The target is a DUF2188 domain-containing protein from Bacillota, possibly just one domain of it. Its site combines an exposed strand, a neighbouring helix and the chain's tail. The binder is a 93-residue minibinder.

Target sequence: MAAQKTVYHVSKRDNDGREWKVFIQGSDKVIKLFSTQKEALSYASQLCDNKNDGSYVVLHGLDGKIRKF

Starting binder: QKLKNFLIPIYMTVKDEEDLKKKFDEMSKDFGEFAEIFRKMKELALKMFEKVRKKGPKDELKEKLKIGENIKLRVKAKLDDGNVTFMFYIKVQ

Modelled complex:
Amino acid sequence: MAAQKTVYHVSKRDNDGREWKVFIQGSDKVIKLFSTQKEALSYASQLCDNKNDGSYVVLHGLDGKIRKF
Amino acid sequence: QKLKNFLIPIYMTVKDEEDLKKKFDEMSKDFGEFAEIFRKMKELALKMFEKVRKKGPKDELKEKLKIGENIKLRVKAKLDDGNVTFMFYIKVQ
Repeated sequence: MAAQKTVYHVSKRDNDGREWKVFIQGSDKVIKLFSTQKEALSYASQLCDNKNDGSYVVLHGLDGKIRKF
Repeated sequence: QKLKNFLIPIYMTVKDEEDLKKKFDEMSKDFGEFAEIFRKMKELALKMFEKVRKKGPKDELKEKLKIGENIKLRVKAKLDDGNVTFMFYIKVQ
């Protein structure tokens, strides 16, 4: 019961730096920045694979907003 | 090496078919690695747009599509004050 699943978020930054950020849901901290979506997704997916506990990645695209479903 | 364990939630409100196509084209720029998924999503969304406009404002149309072995698409569409709101969930496992 000690393991907790983590929801990672991948979204495009809206400035001129590195273009894709990875962060944890509920955190105010960007874990890592990447120049491509593919790199960011691969990184976040690997984090989920390492945890192997139902963790998953939410990918944002059009407007960077998190929406309830 | 294959990407897995991710979810792409997309919300889209459109006033007509032209608006739907425009918004899909804009969105597809952000998801270039998933172009085939978005092409299939667009096809389904166009069918759903036509159907949902024939329903009442309280009705919600729901569709599911499986793409290959590991991709599931769920879509909800609702008529909302003359517009159509889509909620797309793309799950990759």

The structures and binding changes described here are all computed predictions, not measurements. The binder's first strand pairs with the target's strand at V57 and L59. Each trial alters the working design, the best binder so far, and a change stays only where stated.

Is a variant with F6Q and I8L predicted to bind more weakly or more strongly?

Result: More weakly, by prediction. In the binder's first strand, F6 rests against target V57 and I8 against target L59. The variant has no reliable pose. Either a polar glutamine or a reshaped aliphatic side chain could disturb this hydrophobic patch.

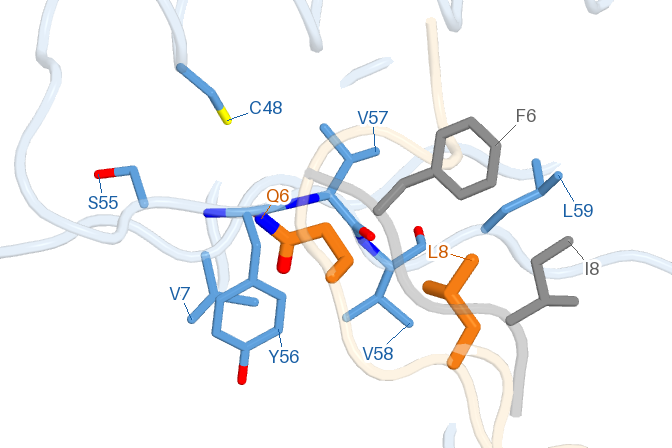
F6Q and I8L overlaid on the earlier pose near target V57 and L59, with old side chains gray, new ones orange and target residues blue. Only one of the repeated predictions is pictured each time, with dashes for its possible hydrogen bonds; the text goes by what most predictions agree on, which may be fewer bonds.

Are E26D, M27Y and M87L worth making together?

Result: Probably, as a gain is predicted, and all three stay. In the binder's first helix, position 26 gives up a marginal contact with target L62, while Y27 touches L62 as methionine did. In the fourth strand, L87 keeps target F69 and adds K68, though binder Y89 loses F69. No single change can take the credit.

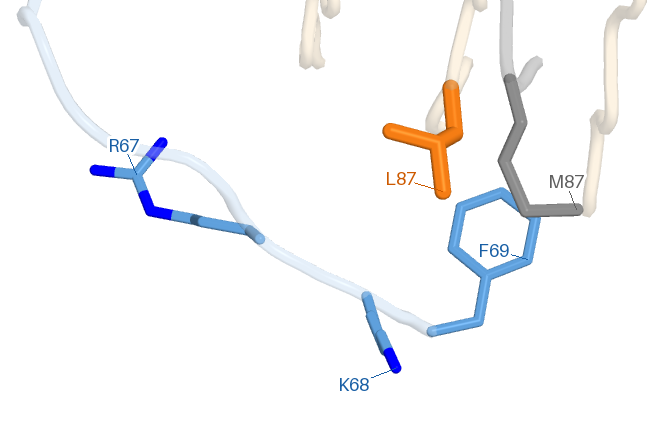
M87L beside target R67, K68 and F69.

Is there any predicted binding benefit from N5F?

Result: None; a large loss is predicted. Binder N5, in the first strand, lies against target Y56 and pairs its backbone with target V57. Phenylalanine leaves no dependable pose, perhaps because its ring fits poorly here.

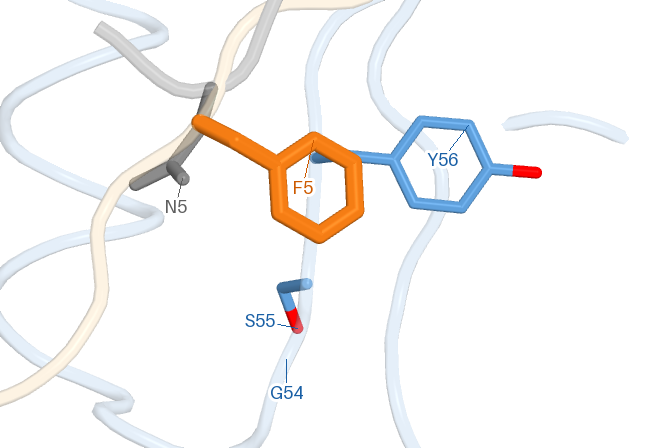
N5F near target S55 and Y56.

Would you regret ordering Y27Q, F31N and L87D together?

Result: Probably, since modelled binding worsens. Binder Q27 adds a hydrogen bond to the backbone of target L62. Loop residue 31 trades contact with target L59, H60 and G61 for a hydrogen bond to Q37, and D87 trades target K68 and F69 for a salt bridge with R67. The pose shifts, and the new polar bonds apparently fail to repay the lost packing.

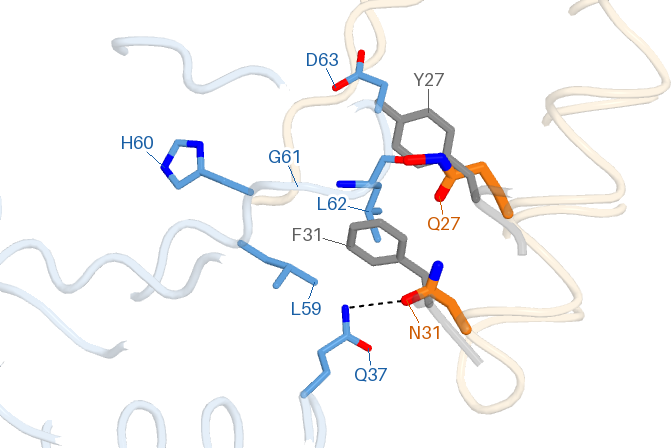
F31N and Y27Q near target Q37, L59 and L62.

What happens to binding with N5I?

Result: It is predicted to fall sharply. Asparagine's contacts with target Y56 and V57 give way to an uncertain pose. Isoleucine usually suits strands, so this position seems to need something more specific.

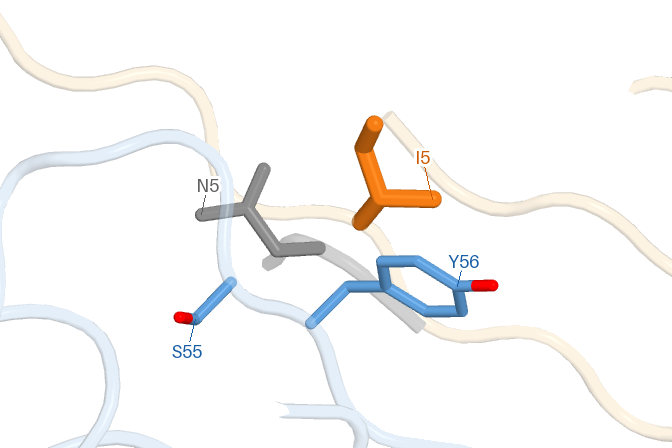
N5I beside target S55 and Y56.

Would L3Y, L7R and E60I together weaken or strengthen predicted binding?

Result: They are expected to strengthen it, and they join the working design. Binder loop residues 3 and 60 still touch target L41 and F69, respectively. R7 keeps the backbone bonds to target V57 and L59 and adds contact with Y56. Arginine can lie along an aromatic ring, and isoleucine suits F69 chemically, but their contributions are not separated.

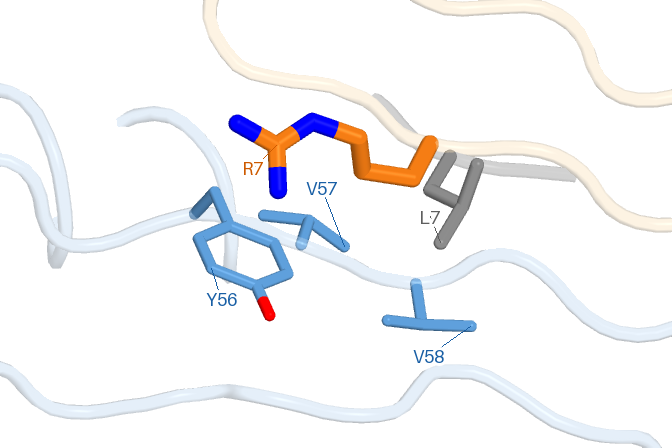
L7R beside target Y56, V57 and V58.

Is R7T with T85K worth making?

Result: Probably not; predicted binding drops steeply. Binder R7 lies on target Y56 within the strand pairing, and T85, in the fourth strand, meets target F69. The variant cannot be placed with confidence. Shortening one side chain or lengthening and charging the other could be responsible.

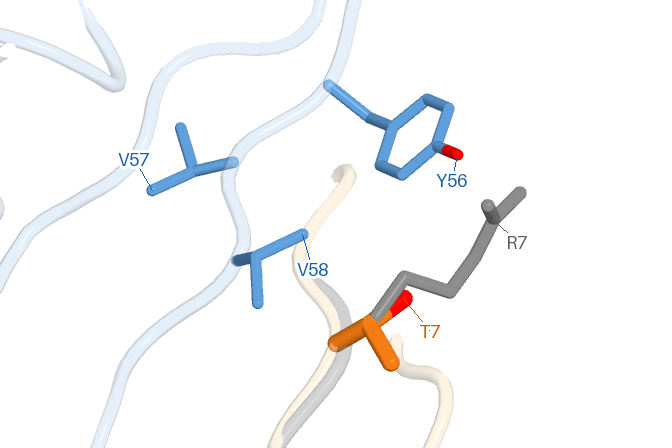
R7T beside target Y56, V57 and V58.

Does N5S offer any benefit?

Result: No, it is a severe liability in the model. Even small, polar serine gives no reliable pose in place of the contacts with target Y56 and V57. With phenylalanine and isoleucine also unfavourable, asparagine's particular shape and amide group may be what matters.

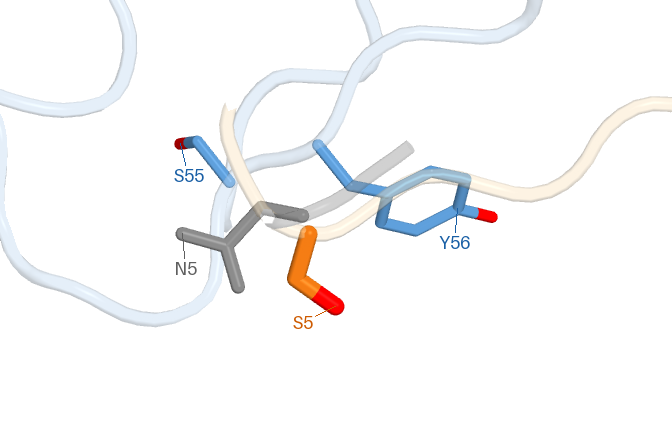
N5S overlaid on the earlier pose near target S55 and Y56.

Is F6R a change you would regret?

Result: Probably, as computed binding is far worse. Binder F6 now touches target L41, S45 and V57, where helix meets strand. Arginine yields no trustworthy pose, plausibly because it brings a long, charged side chain into a largely hydrophobic spot.

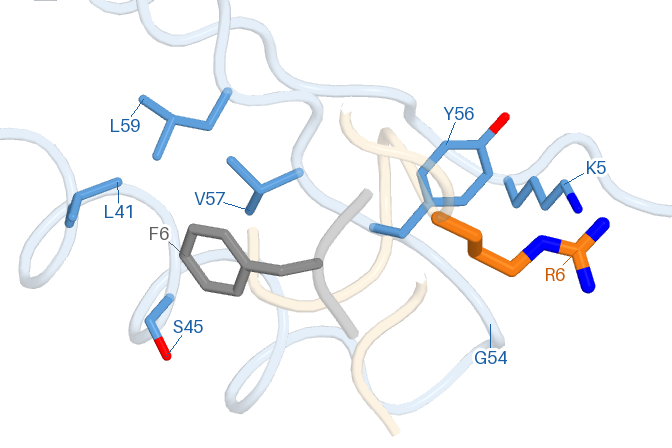
F6R overlaid on the earlier pose near target L41, S45 and V57.

What does K76F do to binding?

Result: Predicted binding stays about level, so lysine remains. Either side chain, in the binder's third strand, touches target F69, and the ring brings no evident advantage. Elsewhere, binder F34 loses target L41.

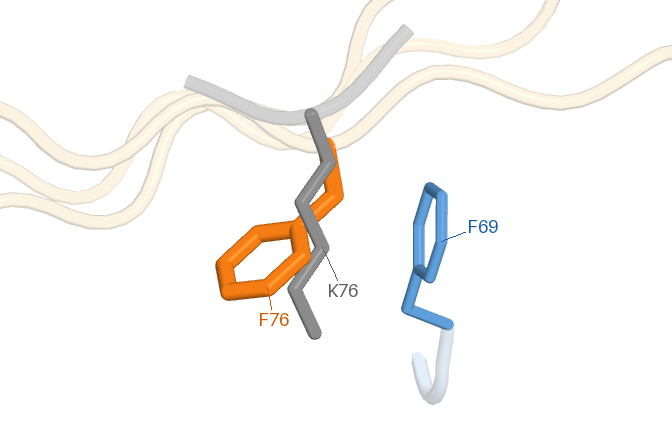
K76F beside target F69.

Is a variant with F31I, E33Q and A77H predicted to bind more weakly or more strongly?

Result: Much more weakly, according to the prediction. Binder F31 contacts target Q37, L59 and G61, whereas E33 only grazes target K38 and A77 only brushes target F69. No clear pose emerges. Losing the F31 ring is a plausible cause, but it is not tested alone.

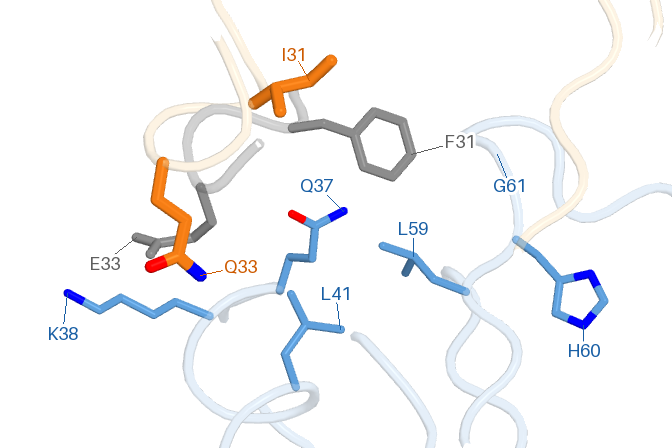
F31I and E33Q overlaid on the earlier pose near target Q37, K38 and L59.

Is P9M worth making?

Result: Probably not; binding is expected to fall. Proline, in the binder's first strand, sits against target V58 but has no backbone NH to donate. Methionine gains backbone bonds with target L59 and G61 yet loses V58. Binder Y11 and Y27 gain target I66 and L62, respectively, while F6 loses target S45. The lost packing may outweigh the gains.

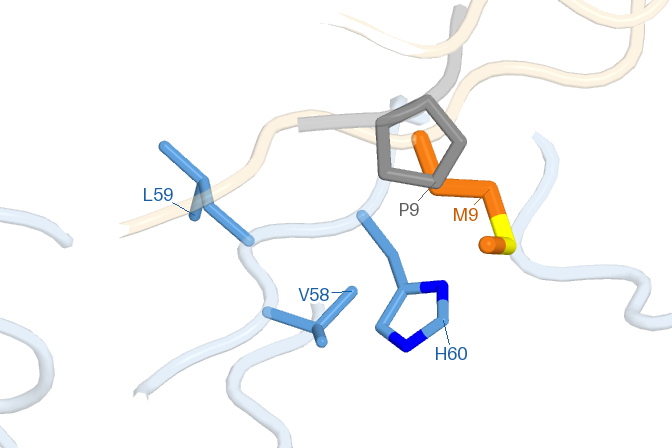
P9M near target V58, L59 and H60.

Is anything gained from R7T, Y11P and K76R together?

Result: No, the predicted loss is large. Binder R7 meets target Y56, Y11 touches target R67 and F69 and bonds to the R67 backbone, and K76 meets F69. The variant has no settled pose. R7T features in both heavy losses involving position 7, which makes it a suspect without isolating it.

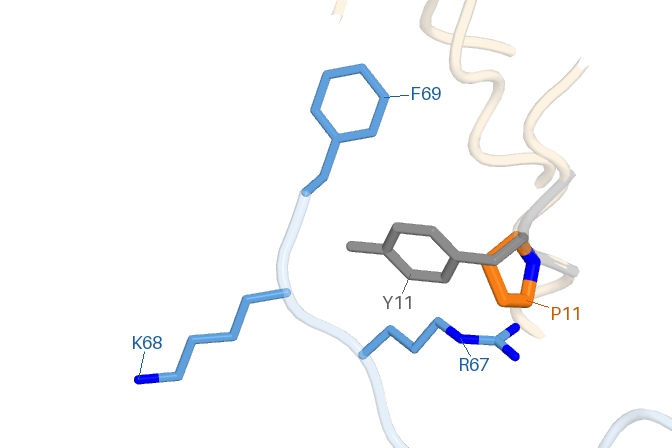
Y11P overlaid on the earlier pose near target R67, K68 and F69.

Would you regret combining F6R, Y27H and D30Y?

Result: Probably; modelled binding deteriorates greatly, with no dependable pose. Binder Y27 has no stable target contact at this stage, while D30 touches target L62 and bonds through its backbone to Q37. F6R is very damaging alone, so little can be inferred about the other changes.

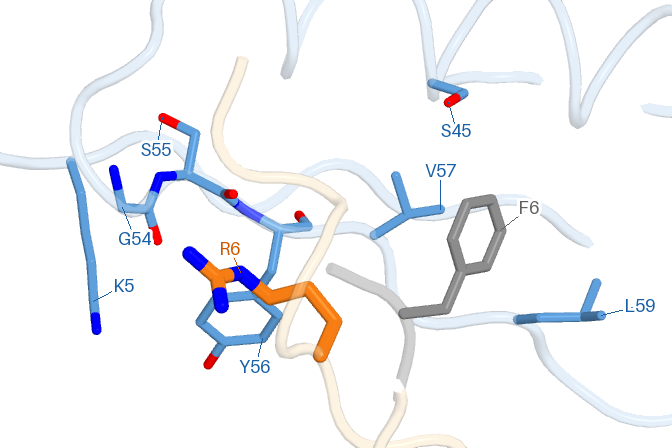
F6R overlaid on the earlier pose near target S45, V57 and L59.

What happens to binding with D30Q?

Result: It increases in the prediction, and the change is kept. At the end of the binder's first helix, Q30 retains both aspartate contacts and adds a hydrogen bond to the backbone of target L62. Glutamine's longer reach and donor amide may explain this. Binder F31 and E33 gain target H60 and L41, respectively, while Y11 loses target F69.

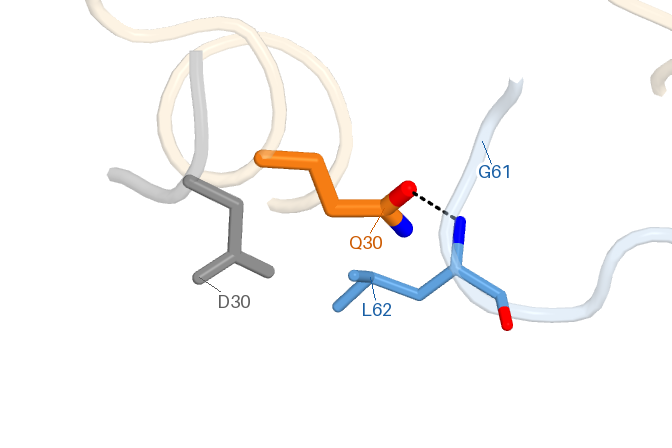
D30Q beside target G61 and L62.

Would F6V with K22R weaken or strengthen modelled binding?

Result: They are predicted to strengthen it, so both are carried forward. Binder V6 keeps target L41 but gives up S45 and V57. Nearby, the binder's K4 backbone bonds to target S45 and N5 to target D49, though E33 loses L41. Helix position 22 makes no lasting target contact either way. Compact valine may let the strand settle better, but its effect is not isolated.

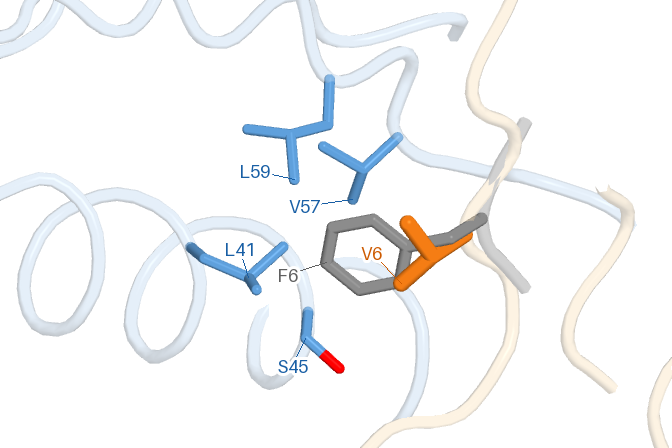
F6V among target L41, S45, V57 and L59.

Is Y11P worth making alone?

Result: Not for binding; little change is expected, and tyrosine stays. This first-strand position swaps contact with target R67 for I66. Such tolerance suggests Y11P was not the main problem in its earlier combination, although the working design has since changed.

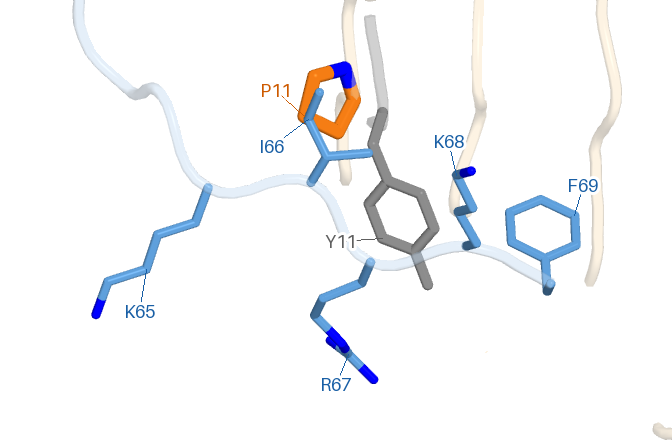
Y11P near target I66, R67 and F69.

Is there any benefit from P9I?

Result: Yes, a predicted benefit, and it enters the working design. Like methionine, isoleucine forms backbone bonds with target L59 and G61, but it also keeps V58. Its branched shape seems to allow both pairing and packing. Binder Y3 gains target S45 and Y11 gains target I66 and F69, although the bonds from binder K4, N5 and Q30 to target S45, D49 and Q37 disappear.

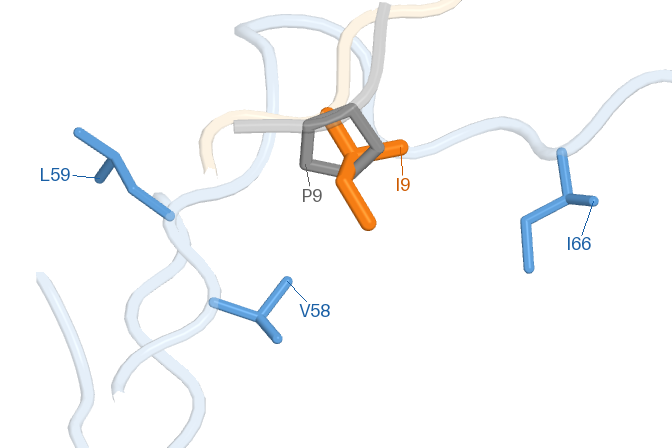
P9I beside target V58, L59 and I66.

Would you regret ordering V6Y?

Result: Probably, since predicted binding collapses. Binder V6 rests against target L41, and tyrosine leaves no reliable pose. Phenylalanine was accommodated in earlier designs, so size alone is an incomplete explanation; the hydroxyl or a changed fit may matter.

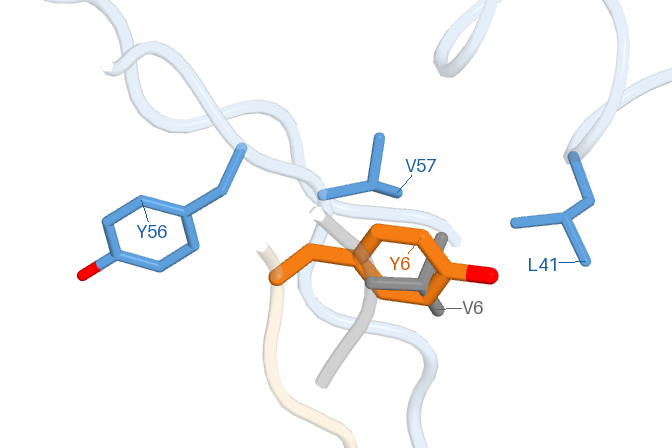
V6Y overlaid on the earlier pose near target L41, Y56 and V57.

The best design overall carries L3Y, F6V, L7R, P9I, K22R, E26D, M27Y, D30Q, E60I and M87L. It has a confidently modelled interface and is predicted to bind far better than the start.

Final binder: QKYKNVRIIIYMTVKDEEDLKRKFDDYSKQFGEFAEIFRKMKELALKMFEKVRKKGPKDILKEKLKIGENIKLRVKAKLDDGNVTFLFYIKVQ

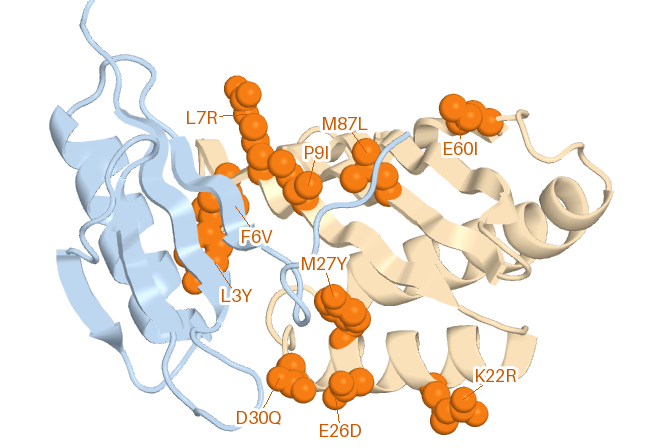
The final complex, with the target pale blue, the binder pale orange and side chains that differ from the start as orange spheres.

The predictions favor a binder strand paired with target V57, L59 and G61. Along it, they favor asparagine at binder position 5 and a long arginine at 7 against target Y56, compact valine at 6 against target L41, and isoleucines at 8 and 9 against target L59 and V58. Support for positions 6 to 8 rests partly on combined changes.

Around that strand, the favored design covers target L41 and L59 with aromatic Y3, F31 and F34, and meets target L62 with Y27 and a neutral, hydrogen-bonding Q30. Target F69 is surrounded by binder residues including hydrophobic I60 and L87, while positions 11 and 76 appear more forgiving.

The predictions argue against replacing binder N5, putting arginine or tyrosine at 6, or using methionine at 9. Less directly, they discourage threonine at 7, removing the F31 ring, and trading hydrophobic packing for polar bonds.